Client: The target is an RNA-binding protein from Cryobacterium: MHAEITTLPPLVFGEPGEFRELMVALVMSGAKTGSSNLRVAYEMTGEALPEAGSRYALVDSGDFRVAVIEVLEVVETTAAEATLELARHESPTLEHWRTVHRDYWETLVPAIRTYLDDPDWQLTDAEPVISKVFRVV

The starting design is a 68-residue minibinder: HFTLEEKVEVVEKILELLEEAFAKEGEVTEKKLREIAEELIEEFPDYFKGRDVKQVMEYLRENLLHYA

The predicted pose of the binder on its target:
């Protein structure tokens, strides 16, 4: 385990539970090598955008830091423009990728509306998405 | 409860079985998925405790089939 894992920003997949544990296992196995979020979600939380070479601590459901993740590439896209090549890092098809992310991002809409001071804001497939491609160090 | 190593072992086995089925037959049929679920329950009984074959099949279909 790397000496600096306790100071790295966390990489967290959803709420604690079976889904997070599955995502953690998929990352550790090498089957999941990507993660995507809205640019506005980064802005809203004050989280720095990822860059190639950025490192994260993968976090499990007990809040333990179980691995160091290194970003290899960052792609800015949208749900409308995402390629299958990009999506295959975390999903088998563009349809699956779009569905899973739209369902999750819709849960963020109330917070995004508050952040933007725009009660009529709506999520669209044109919203900027930051995707990172990564490996387990 | 389960260690990270144990969880990874289960996931790796699932992907191995799904990939073998896909490579051999060009698809994962319902019959093959049932056989895989039965094998997983037998090999990892504590991990799948409380789930029957149909529940494991649905778990595989929803979460893992597309990673193979």

How does it sit?

Consultant: All structures and binding outcomes here are computed, not measured. The binder's first helix lays Leu4, Val8, Val11 and Glu12 along a target helix bearing Ala25, Met28 and Ser29. Binder Lys7 and Arg51 form salt bridges with target Glu21 and Glu18, respectively. From the third helix, Asn63 and Leu64 meet target Leu22, and His66 meets target Pro92 and His96. In the binder's tail, Tyr67 rests on target Leu26 and hydrogen-bonds to the backbone of target Glu90.

Client: What's the predicted binding outcome of E12D/Y67M?

Consultant: A reduction. The design has no reliable pose, so new contacts are unknown. Aspartate shortens the side chain facing target Ser29, and methionine lacks the tyrosine's ring and hydroxyl, which may loosen the tail.

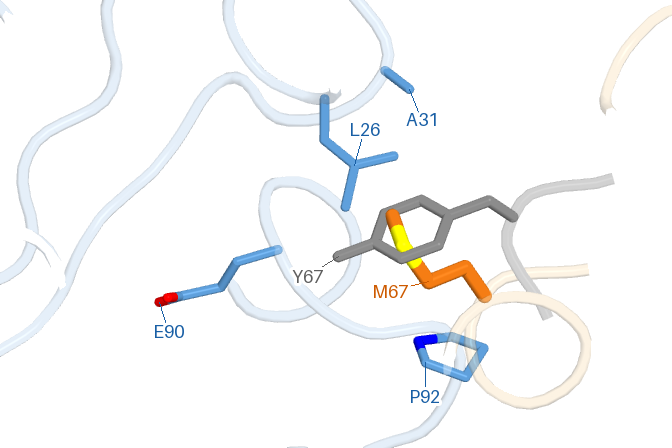
Y67M overlaid on the earlier pose, with the old side chain gray, the new one orange, and target Leu26, Glu90 and Pro92 blue. These views use one predicted model apiece and draw its polar contacts as dashes; a bond that most other predictions lack is treated as absent in the text.

Client: Consider K7H/R51H. Does it raise, lower or preserve predicted binding?

Consultant: Lowers it. The binder's placement becomes uncertain. Histidine is shorter and mostly neutral, so it probably replaces neither salt bridge to the target's glutamates.

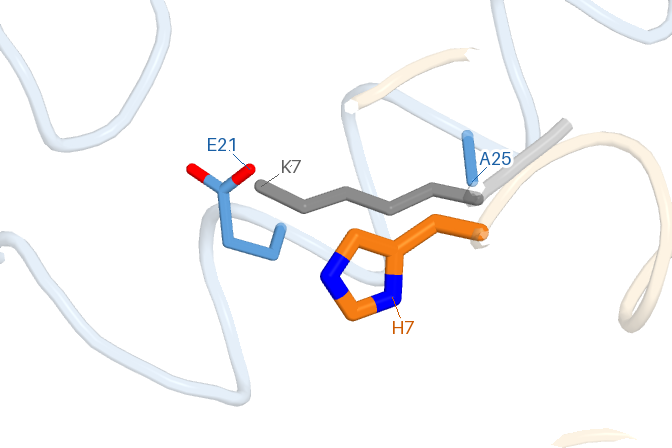
K7H beside target Glu21 and Ala25.

Client: Say whether L15F/N63T raises predicted binding.

Consultant: It doesn't; it lowers it. In the parent, meaning the best design so far, Leu15 grazes target Ser29 and Ala31, while Asn63 meets target Leu22. Phenylalanine might crowd its site, and threonine suits helices poorly, but there is no dependable pose to check.

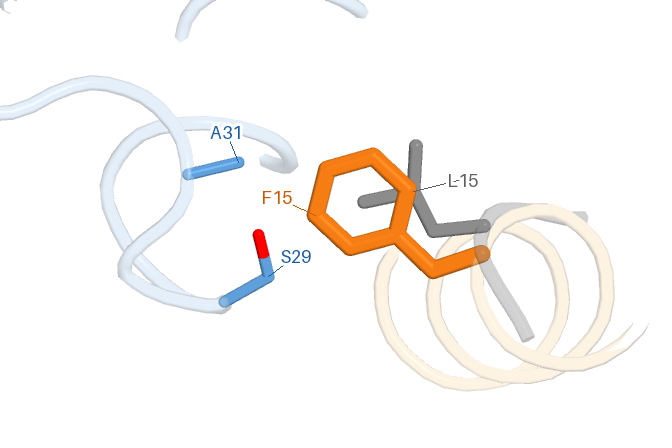
L15F overlaid on the earlier pose, near target Ser29 and Ala31.

Client: True or false: compared with the parent, K7N/V8L changes predicted binding very little.

Consultant: True. Binder Asn7 gives up the salt bridge to target Glu21, while Leu8 keeps target Met28 and trades Ala25 for Ser29. That bridge seems dispensable, unless the leucine compensates. The parent stays.

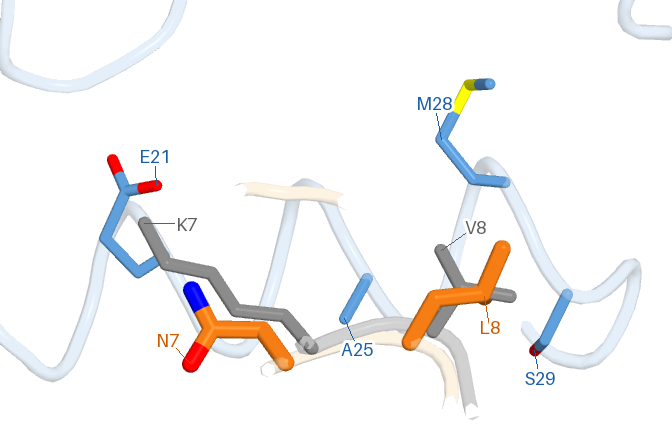
K7N/V8L with target Glu21, Ala25, Met28 and Ser29.

Client: True or false: relative to the parent, K7Y/R51I would favor binding.

Consultant: False; it is predicted to disfavor binding. No clear pose emerges. Both positive charges facing the target's glutamates are gone, and since Lys7 was replaceable before, suspicion falls on losing binder Arg51.

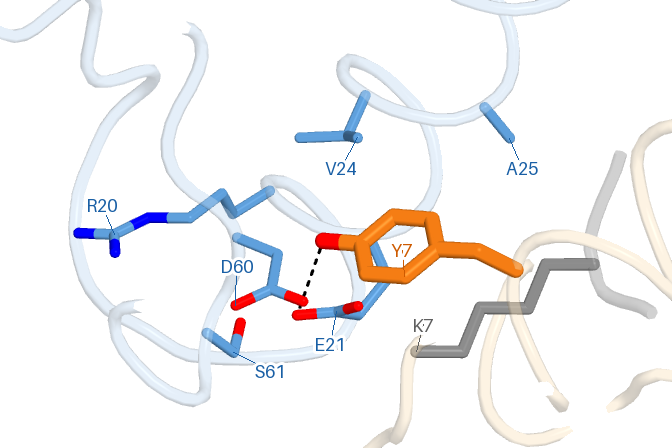
K7Y among target Arg20, Glu21, Val24 and Ala25.

Client: If K7R/E12D were made, would binding suffer?

Consultant: No, it is expected to hold steady, and the parent stays. Binder Arg7 touches target Glu21 without a salt bridge, and Asp12 only brushes target Ser29. Tolerating E12D here suggests that Y67M caused the earlier decline.

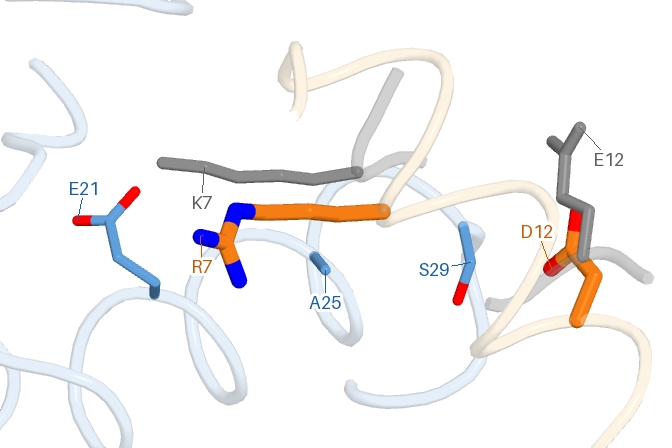
K7R/E12D with target Glu21, Ala25 and Ser29.

Client: What's the predicted outcome of Y59F/N63F?

Consultant: A large improvement, and this design becomes the parent. On the binder's third helix, Tyr59 hardly reached target Glu18 and Leu22; Phe59 presses against both, plus Phe19. Binder Asn63 met only target Leu22, whereas Phe63 also covers Phe19, Met23 and Leu26. Nonpolar rings plausibly suit this greasy patch, though neither edit can be credited alone. The binder also shifts: its Phe22 reaches target Pro92, its Val11 gains target Leu22, and its Leu4 trades target Val66 for Ala25.

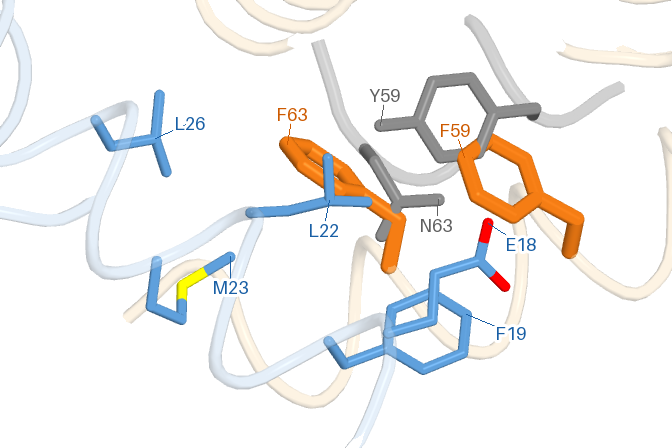
Y59F/N63F with target Glu18, Phe19, Leu22, Met23 and Leu26.

Client: Consider R51N/Y67H. Does it raise, lower or preserve modelled binding?

Consultant: Lowers it sharply, leaving no trustworthy pose. The parent's Arg51 pairs with target Glu18, and its Tyr67 lies against target Leu26, Glu90, Ser91 and Pro92. Losing the charge, shrinking the ring, or both could be responsible.

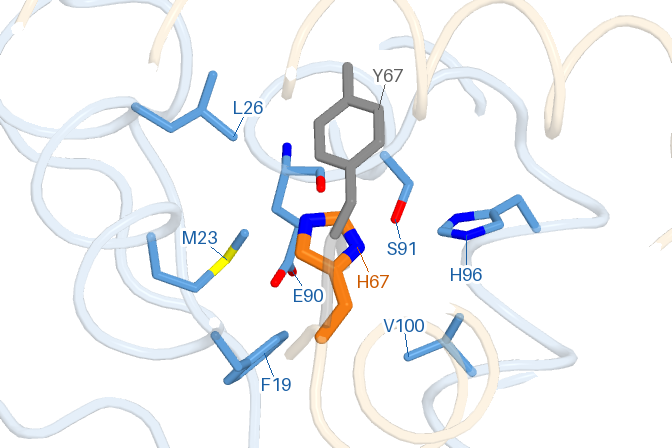
Y67H near target Leu26, Glu90, Ser91 and His96.

Client: Say whether F22N/R51A raises binding.

Consultant: It doesn't; predicted binding falls steeply. Binder Phe22, on the first helix, covered target Pro92 and Thr93, and Arg51 reached from a loop to target Glu18. Neither replacement keeps a stable contact, so the binder apparently loses two separate holds.

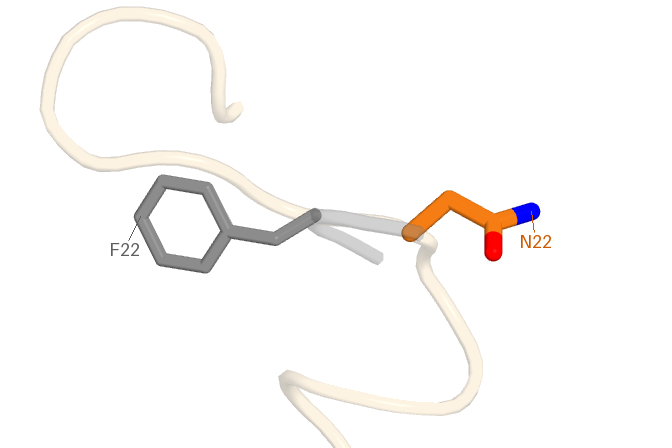
F22N with the old binder overlaid on the new pose and no target residue near enough to draw.

Client: True or false: K7T/R51M changes binding very little.

Consultant: False; computed binding deteriorates greatly. Binder Thr7 meets target Ala25 instead of Glu21, and Met51 finds no lasting partner. Methionine is long but uncharged, which again suggests that target Glu18 needs a positive neighbor.

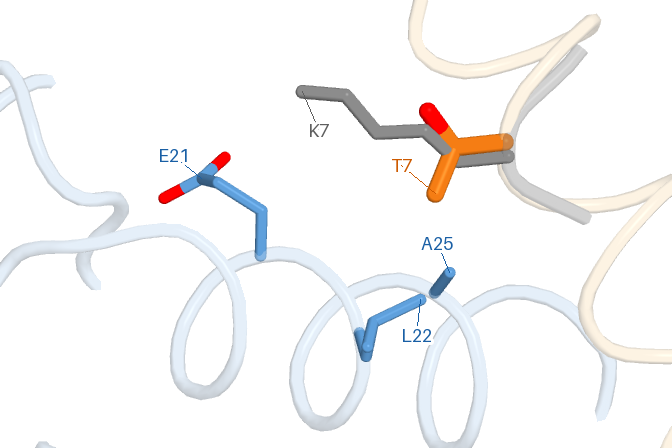
K7T beside target Glu21, Leu22 and Ala25.

Client: True or false: V8I/L15V would favor binding.

Consultant: True, by prediction, and both edits join the parent. Binder Ile8 keeps valine's contacts with target Ala25 and Ser29 and adds Met28, perhaps filling a gap with its extra carbon. Binder Val15 eases away from target Leu26, as does Tyr67, while Ala68 gains a backbone hydrogen bond to target His101. Each edit's share is unresolved.

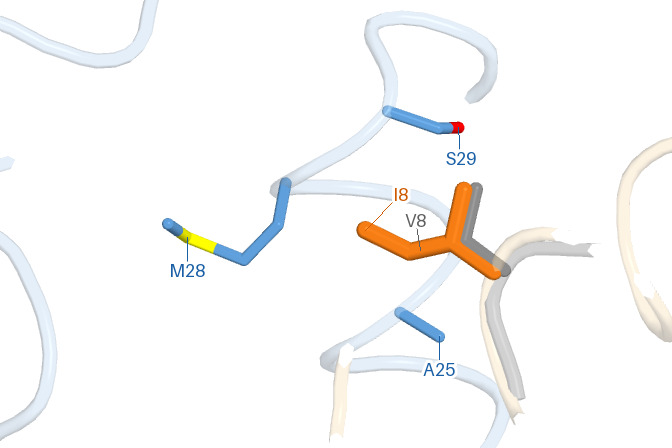
V8I with target Ala25, Met28 and Ser29.

Client: If V11M/E62M were made, would binding suffer?

Consultant: Yes, predicted binding would suffer badly. The parent's Val11 nestles among target Leu22, Ala25 and Leu26, and its Glu62 lies against target Phe19. Methionine may be too long for position 11, but without a credible pose that remains a guess.

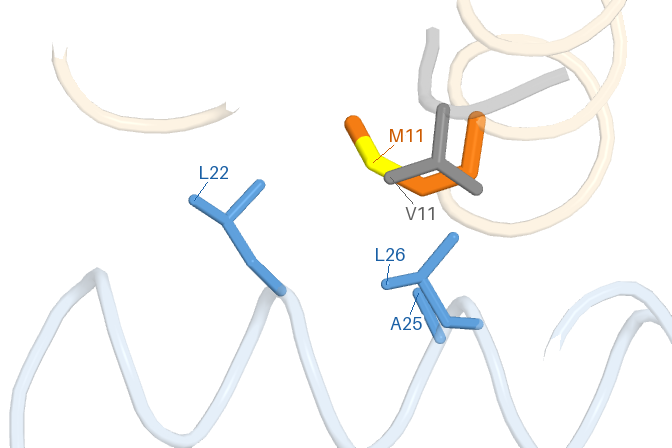
V11M with target Leu22, Ala25 and Leu26.

Client: What's the modelled outcome of L4V/F63L?

Consultant: A large reduction. Binder Val4 loses target Ala25 and scarcely reaches Met28. Leu63 only skims target Leu22 and Met23, where the ring spanned the patch, and binder Phe59 and Glu62 lose target Phe19. Both replacements are still hydrophobic, so size and shape seem to matter.

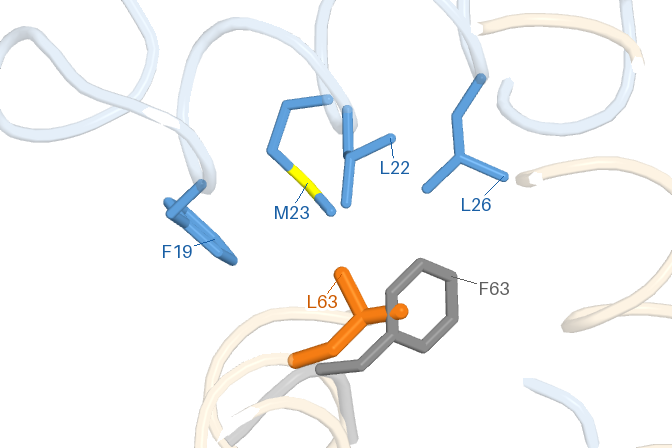
F63L with target Phe19, Leu22, Met23 and Leu26.

Client: Consider L4V/E19W. Does predicted binding rise, fall or hold?

Consultant: It falls a long way. Binder Trp19 settles against target Ser91 and Pro92, where glutamate made little contact. However, binder Val4 loses target Ala25, Ile8 loses target Met28, Phe22 loses target Thr93, and Tyr67 loses target Pro92. L4V is shared with the previous design, making it suspect, though tryptophan may also displace its neighbors.

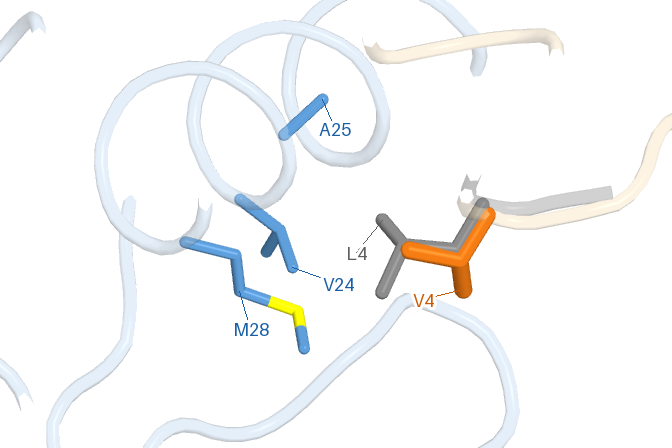
L4V with target Val24, Ala25 and Met28.

Client: Say whether E12L/L64I raises predicted binding.

Consultant: It doesn't; it lowers it. Binder Leu12 meets target Ser29 as glutamate did. Ile64 retains the backbone hydrogen bond to target His96 but loses leucine's packing there, possibly because it branches nearer the backbone. Contacts elsewhere are both gained and lost, so the cause is unclear.

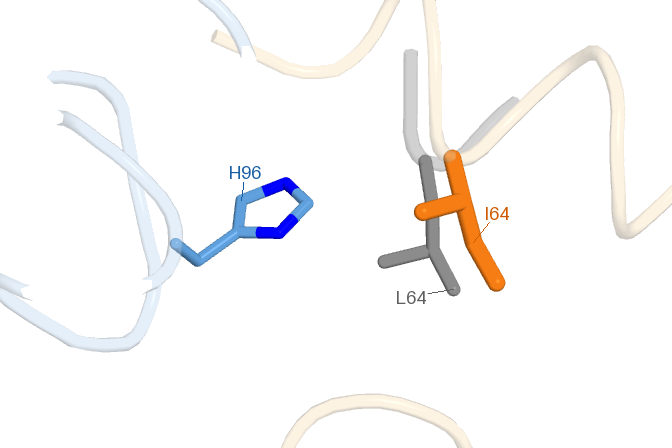
L64I beside target His96.

Client: True or false: E19R/L64K changes binding very little.

Consultant: False; modelled binding deteriorates severely. Binder Arg19, like the glutamate, only grazes the target around Pro92, and Lys64 keeps leucine's packing and backbone hydrogen bond with target His96. Binder Ala68 loses its bond to target His101, but the contacts hardly explain so large a drop.

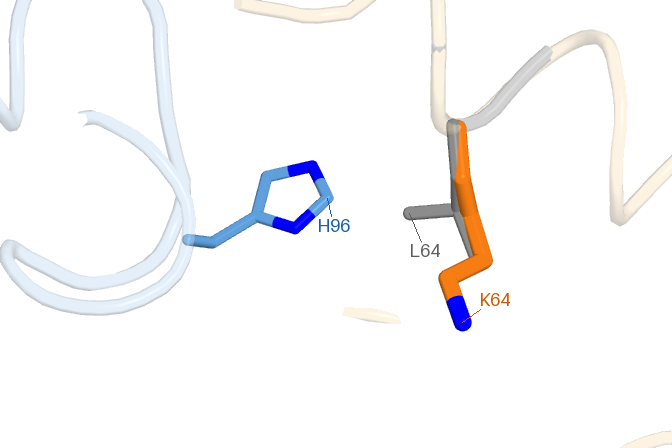
L64K beside target His96.

Client: Which design comes out best overall?

Consultant: The one carrying V8I/L15V/Y59F/N63F, predicted to bind far better than the start, with a confidently modelled interface: HFTLEEKIEVVEKIVELLEEAFAKEGEVTEKKLREIAEELIEEFPDYFKGRDVKQVMEFLREFLLHYA

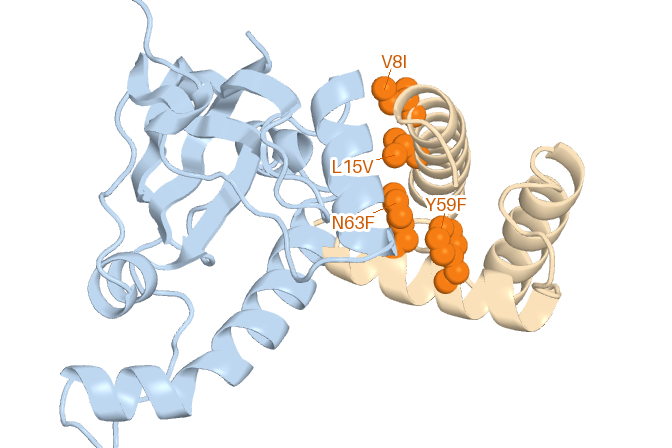
The final complex, with the target pale blue, the binder pale orange, and side chains that differ from the start as orange spheres.

Client: What does this target want from a binder?

Consultant: The predictions favor phenylalanines at binder positions 59 and 63, covering the target's Phe19, Leu22, Met23 and Leu26. Alongside, they favor closely fitting aliphatic side chains, binder Leu4, Ile8 and Val11, around target Ala25 and Met28. They also favor keeping binder Arg51 opposite target Glu18, the rings of Phe22 and Tyr67 by target Pro92, and Leu64 against target His96, with the tail's backbone available for hydrogen bonds.

Binder positions 7 and 12 tolerate some substitutions. Avoid replacing Arg51, shrinking positions 4, 22, 63 or 67, lengthening position 11, or adding bulk at 19. These cautions all come from paired edits, so blame on any single position remains an inference.